# Binding an exposed strand of an Mrr domain protein

An exposed strand poses a mixed chemical problem: its backbone needs hydrogen-bond partners, while its side chains put hydrophobic and charged groups close together. The target here is a type IV restriction endonuclease Mrr domain-containing protein from Acidobacteriota, possibly just one domain of it, and the binder is a 75-residue miniprotein.

Target sequence: MKSTRVPNEMESRAAEALDALLHSVSSIKTRDIKFQPAHRKTDILADINVFGKNHKLVCSVADGQPDGVKKALDKLRTSADSKKGDATPVLITSHLSAQDRAMCEERRVGFLDLEGNARLVVDEIFIGKRSVGSAAPAHHRSATSLPA

Starting binder: SEAFRREAIRRAEELFEALVAAVGENPERRPRPEVDVIDGRRRYTARIDPRNPDRVHFWAIGPGGRVVAVFELRR

Structure prediction before any mutation:
């Protein structure tokens, strides 16, 4: 049976964000990013090459529900694809709290959100992105600069 | 070796968190173009990509000139 399926909007955005993240690292060559068939526990599989060695990223996309991150992490923990020796589990979601990031770190799961935060270890490369919080609302800027 | 690789990743993560903290403490201050990481035996140098001043981009160069970490901080 064909295993191709139509991704939902969140999955499409997740794949785009993952592709952009991987393209930002010159030592990584992205060979393929695809949506997993419906019978698989995980949502996205990326085939990449790092320093001449093939590697897989096995990704679960969390929805915005209160326990969505925990459910996605559980799917990664139980997935057969995540247990292969050249596979790295990755959680992708729209927003990651500090608690969510800590949970990923405890479970040795990479993460990527759509707000510019990421932490991923692939072979011997550490990839980190952090969005540093604004001191003011986006449409409001203080007319007064810091004293200097 | 596995132990060496694990240690290098740990030190790259330490560098990343230190840079995040430094930028968060003083968002108007530009990060230094080079940041040293002490790992007992080795020195890692992070370099800033000046072509993107609103997104501070670093990468760390390990022994032998190989990229071992990529950082991006968004202000």

Every structure and outcome below reflects how a predictive model sees the interface, and none comes from an experiment.

At the start, the binder's fourth strand pairs with the target backbone at F126, G128 and R130, and its first helix lies over target R119, V121, F126 and R130. Each design is made from, and compared with, the best one so far, called the parent sequence. All changes are in the binder.

## The fourth strand and the first helix

The first design is R66G+V67P+E72V. Binder R66 rests on target F51 and forms a salt bridge with target E124, V67 grazes the target, and E72 combines backbone pairing with a salt bridge to target K129. It ranks worse, with no reliable binding pose. Glycine and proline are poor strand formers and may disturb the pairing.

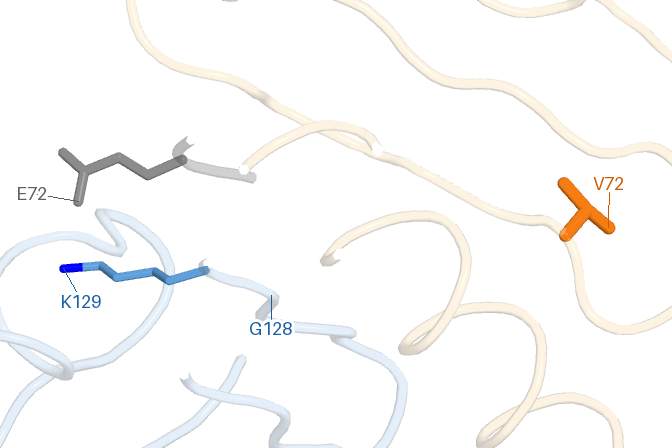
E72V beside target G128 and K129, with the old side chain in gray, the new one in orange and target residues in blue. These views use one predicted model apiece and draw its polar contacts as dashes; the text follows the consensus of the predictions, so the two can differ.

A12V+E13D+R66Q alters two helix residues touching target F126, one of which, E13, also bridges to target R119, and neutralizes the partner of target E124. Predicted binding is greatly reduced, and the binder's placement becomes uncertain. Valine may crowd the target ring, or aspartate may fall short of the arginine.

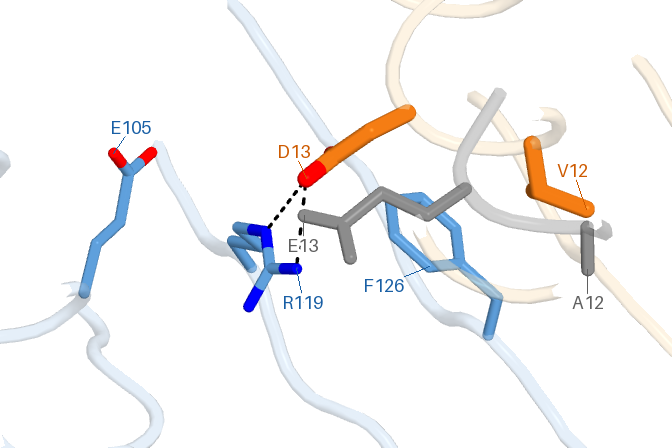
E13D and A12V with target E105, R119 and F126.

E13R+F16P+R66E reverses the charges facing target R119 and E124 and replaces the ring lying across target F126 and G128 to R130. This is expected to reduce affinity sharply. No dependable complex emerges, plausibly because of charge repulsion and a proline inside the helix.

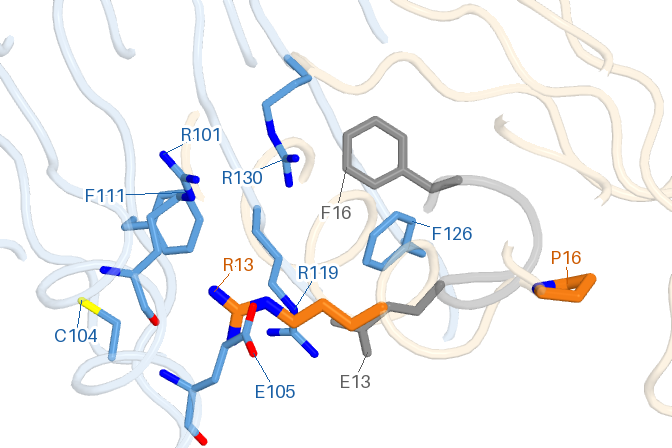
F16P and E13R among target residues including E105, R119, F126 and R130.

In V20I+V68I+R75Q, the original V20 touches target R130, V68 pairs with the backbone of target F126, and R75 brushes target V132. The design ranks far worse and has no settled pose. The contacts do not explain so large a loss from such mild changes.

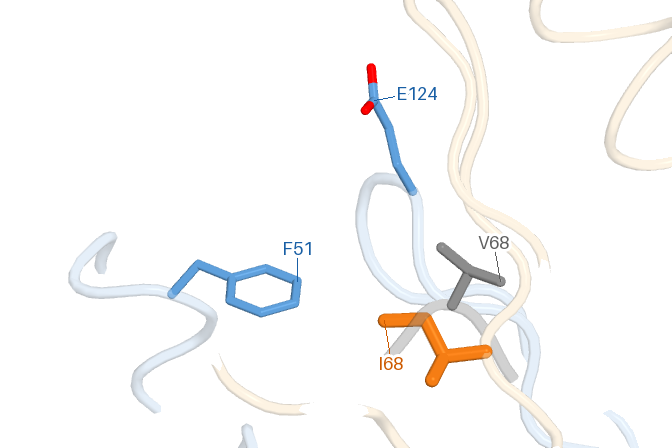
V68I near target F51 and E124.

E13F+E17A+V70I replaces the glutamates paired with target R119 and R130 and enlarges the valine against target V25. Predicted binding falls steeply, leaving the interface undefined. Removing both salt bridges is a possible cause, though added bulk could also matter.

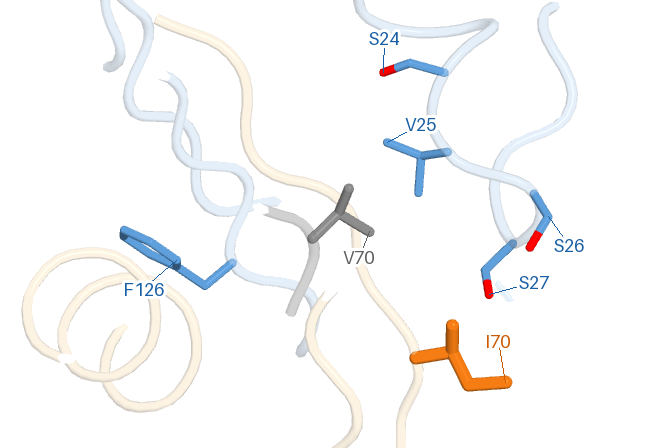
V70I with target S24 to S27 and F126.

R5D+E13Y+R74I changes the partners of target D123 and R119, along with a residue whose backbone bonds to target R130 and V132. It ranks far worse, and the model cannot place it reliably. The new aspartate may repel target D123, while tyrosine cannot keep the salt bridge.

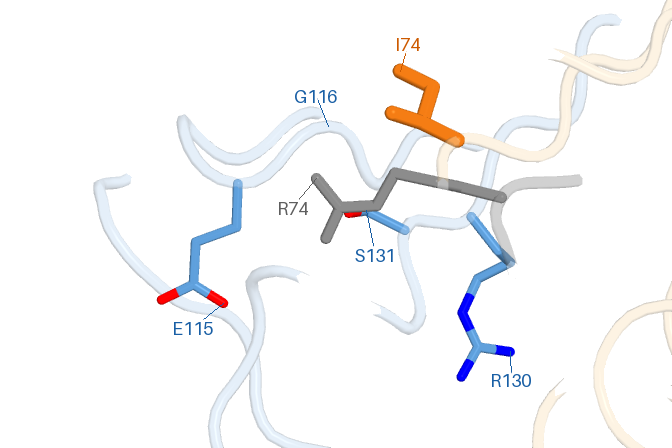
R74I with target E115, G116, R130 and S131.

A12L+E13L+V70A puts leucines at two positions touching target F126 and trims the side chain meeting target V25. A large reduction in affinity is expected, with no trustworthy pose. Every replacement of binder E13 so far accompanies a large loss, which suggests that its charge and reach suit target R119, but none is tested alone.

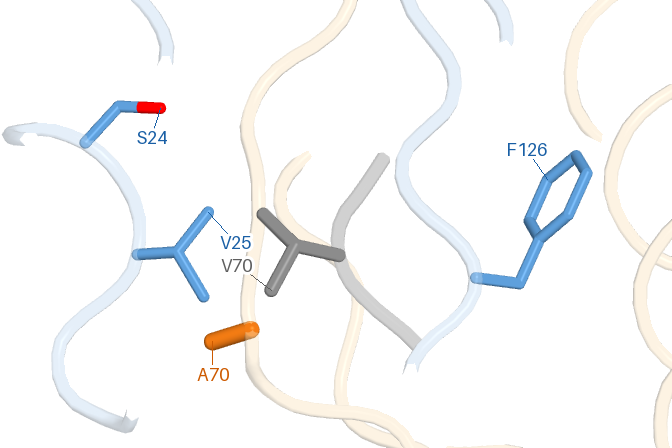
V70A near target S24, V25 and F126.

F16L+V67A+E72Q shrinks the helix residue covering the target strand, shortens a marginal contact and neutralizes the partner of target K129. Predicted binding is much reduced, and the docking is unresolved. Leucine may cover the flat surface at target G128 less well than a ring does.

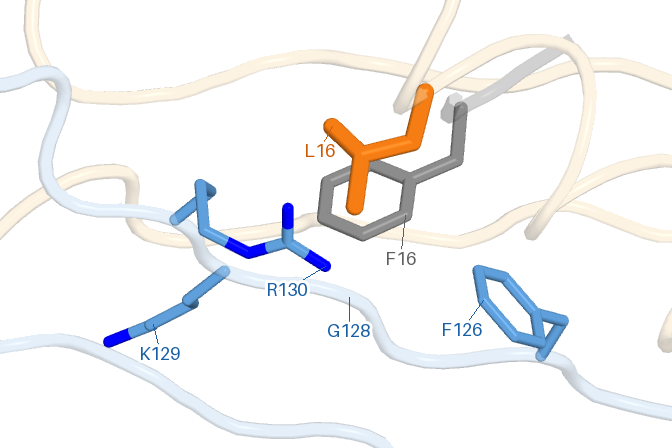
F16L over target F126, G128, K129 and R130.

## The end of the strand and the adjoining loop

R5Q+E72R+L73F affects the salt bridges to target D123 and K129 and a leucine resting on target R130. The design ranks worse, without a clear binding mode. An arginine facing the target lysine may be repelled.

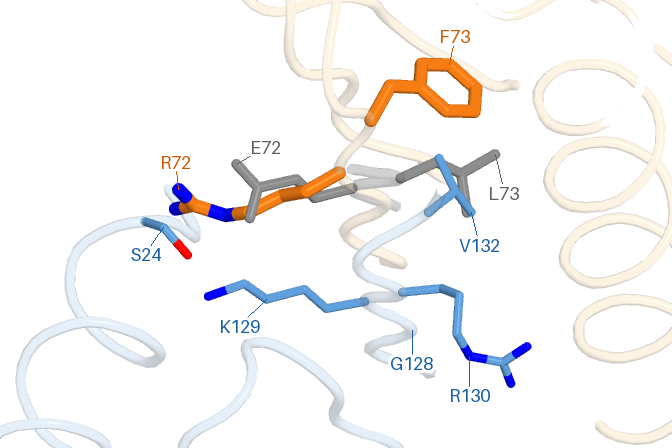
E72R and L73F with target S24, G128 to R130 and V132.

E28P+F71Y+L73Q changes a loop residue with no regular target contact, plus the side chains against target F126 and R130. Predicted binding is reduced, and the pose is uncertain. Adding polarity at these two packing positions may be costly.

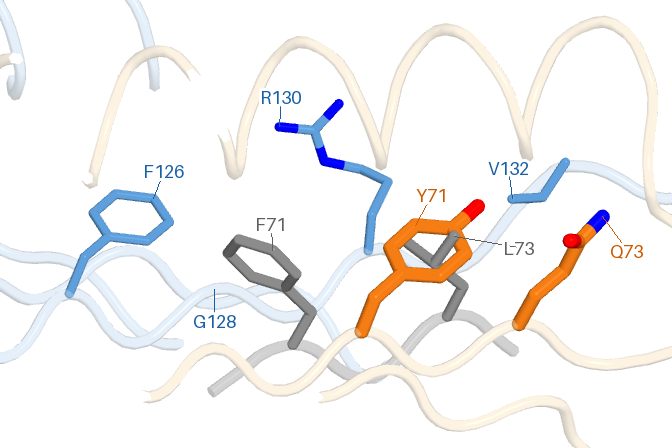
F71Y and L73Q with target F126, G128, R130 and V132.

R11Y+W59T+E72D replaces two residues that make no lasting target contact and shortens the acid paired with target K129. It ranks far better and becomes the parent sequence. Binder Y11 now meets target P147, T59 stays off the interface, and D72 keeps its backbone bonds and packing but loses the salt bridge. Further along the strand, binder V67 settles against target E124, while V68 gains packing with target F51 and a backbone bond to target E124. The longer pairing and the ring against proline could both help, though no single change can be credited.

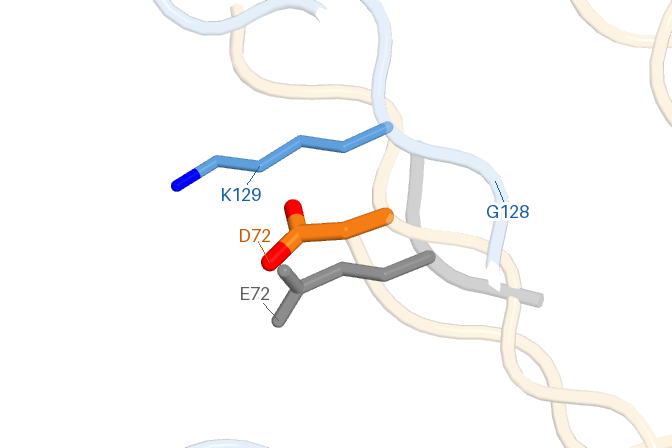
E72D beside target G128 and K129.

A18S+F71Y+R74K alters a noncontacting helix residue, the ring on target F126 and the loop residue bonded to target R130 and V132. Predicted binding is greatly reduced. Binder Y71 and K74 retain those contacts and S18 gains none, yet the pose shifts. Both designs containing F71Y lose ground, hinting that the hydroxyl fits poorly, but the contacts offer no clear explanation.

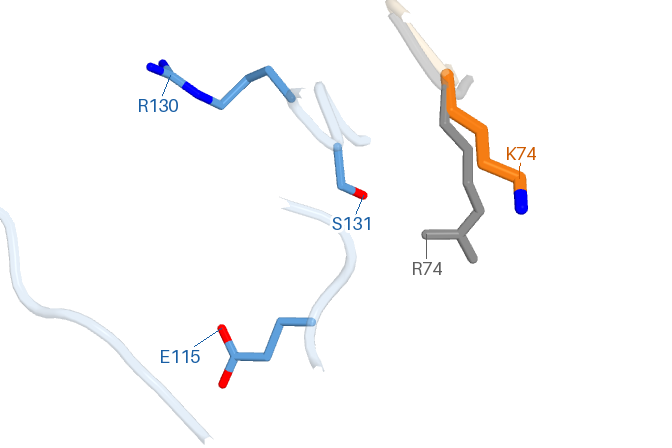
R74K with target E115, R130 and S131.

R6E+G65E+R74P places glutamate at two noncontacting positions and proline where the loop bonds to the backbone of target R130 and V132. It is expected to enhance affinity, and all three changes are carried forward. Binder P74 trades those hydrogen bonds for packing against target R130, S131 and V132, while binder V23 loses touch with target V132. Proline may stiffen the loop in a useful shape, although the altered charge could also contribute.

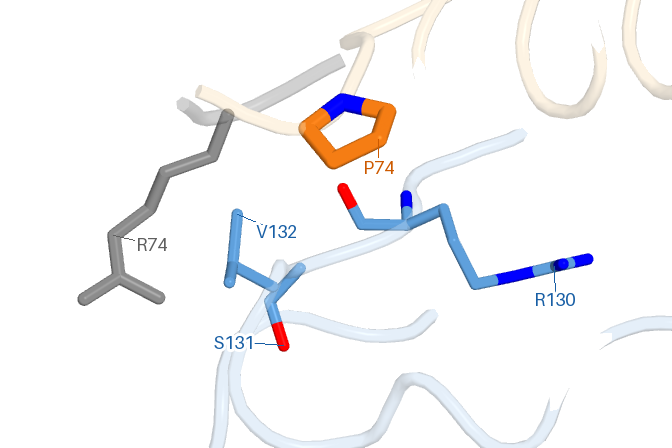
R74P with target R130, S131 and V132.

## The supporting sheet and the rim

In E28D+V37T+I61T, only V37 originally reaches the target, lightly touching its A148. Predicted binding is essentially unchanged, so the parent sequence stays. Binder T37 loses that touch and I9 gains contact with target F126, apparently to little net effect.

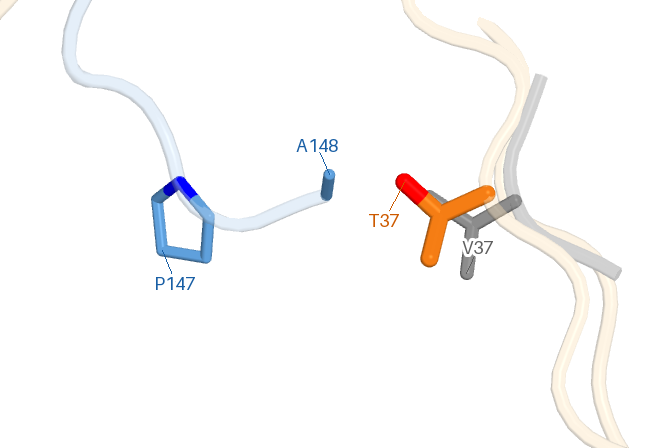
V37T near target P147 and A148.

V37T+I38V+Y44F combines the same change near target A148 with two at sheet positions outside the interface. It ranks about the same and is not kept. None of the new residues engages the target steadily, which probably explains the tolerance.

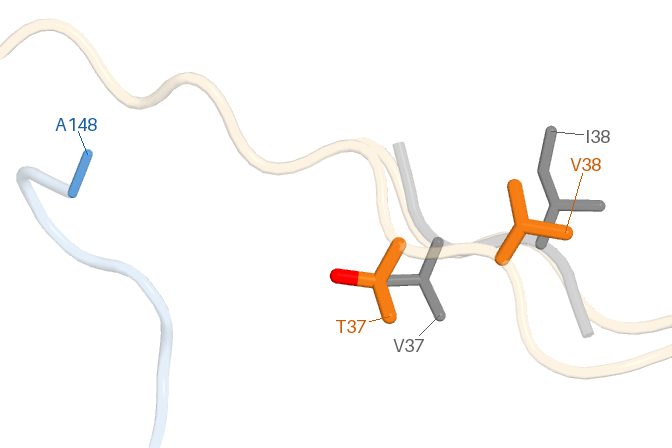
V37T and I38V with target A148.

Y11R+I48T+P74R restores arginine at the positions touching target P147 and target R130 to V132, and alters a noncontacting sheet residue. This design ranks far worse. Binder R11 loses its contact, R74 only skims the target, and F16 leaves target F126, although binder V23 and L73 now reach target V132. The result fits a role for Y11 and P74, but I48T might also disturb the fold.

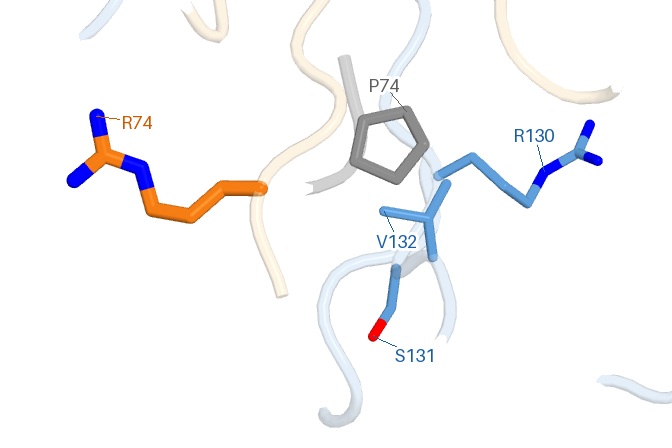
P74R with target R130, S131 and V132.

## The helix face over the target strand

F16Y+L19F+P33L adds a hydroxyl to the ring spanning target F126 and G128 to R130, with two changes at positions lacking regular contact. Affinity is expected to drop sharply, and no reliable pose remains. The hydroxyl may lack a partner, or the other changes may upset the binder's own packing.

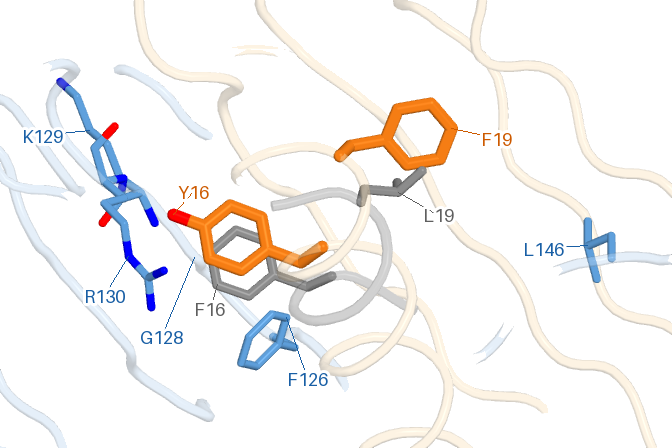
F16Y and L19F with target F126, G128 to R130 and L146.

V20D+E25I+V68R changes the valine on target R130, a noncontacting glutamate, and the valine that lies against target F51 and I125 while pairing with the target strand. Predicted binding is far weaker, with no convincing placement. Both valine sites probably favor compact nonpolar side chains, despite the charged target residues nearby.

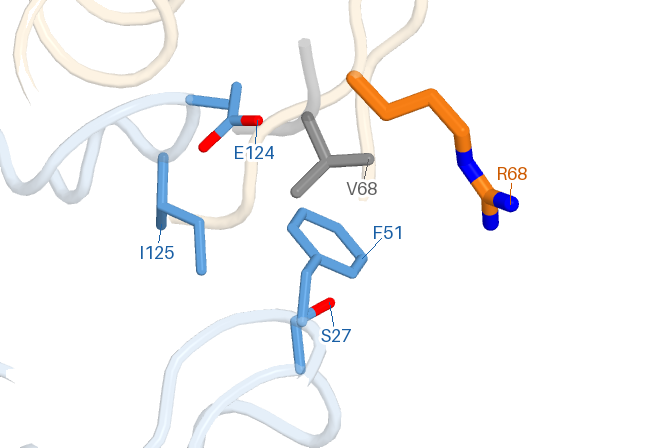
V68R with target S27, F51, E124 and I125.

## The interface as a whole

The best design combines R11Y+W59T+E72D with R6E+G65E+R74P. It ranks far better than the start, and its interface is predicted with confidence.

Final binder: SEAFREEAIRYAEELFEALVAAVGENPERRPRPEVDVIDGRRRYTARIDPRNPDRVHFTAIGPGERVVAVFDLPR

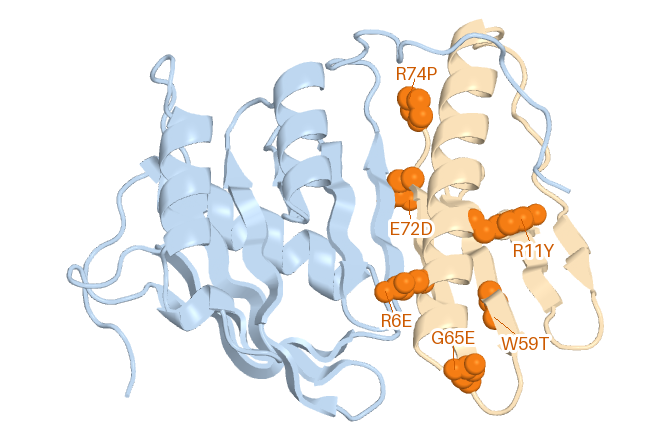
The final complex, with the target in pale blue, the binder in pale orange and side chains that differ from the start as orange spheres.

The predictions favor a binder strand whose V68, V70 and D72 pair with the target backbone from E124 to R130. Binder A69 and F71 meet target F126, V68 fits against target F51 and I125, and the helix lays F16 across the target strand and V20 against target R130. Glutamates at binder positions 13 and 17 complement target R119 and R130, whereas a salt bridge to target K129 appears dispensable. At the rim, the favored design has tyrosine at 11 against target P147 and proline at 74 against target R130 to V132.

Because changes always come in groups, these preferences are inferences. The predictions disfavor designs with proline within the contact helix or pairing strand, reversed charges at the salt bridges, replacements for binder E13, F16 or F71, or a different size or charge at binder valines 20, 68 and 70. They leave the most freedom for mild changes in the sheet away from the target.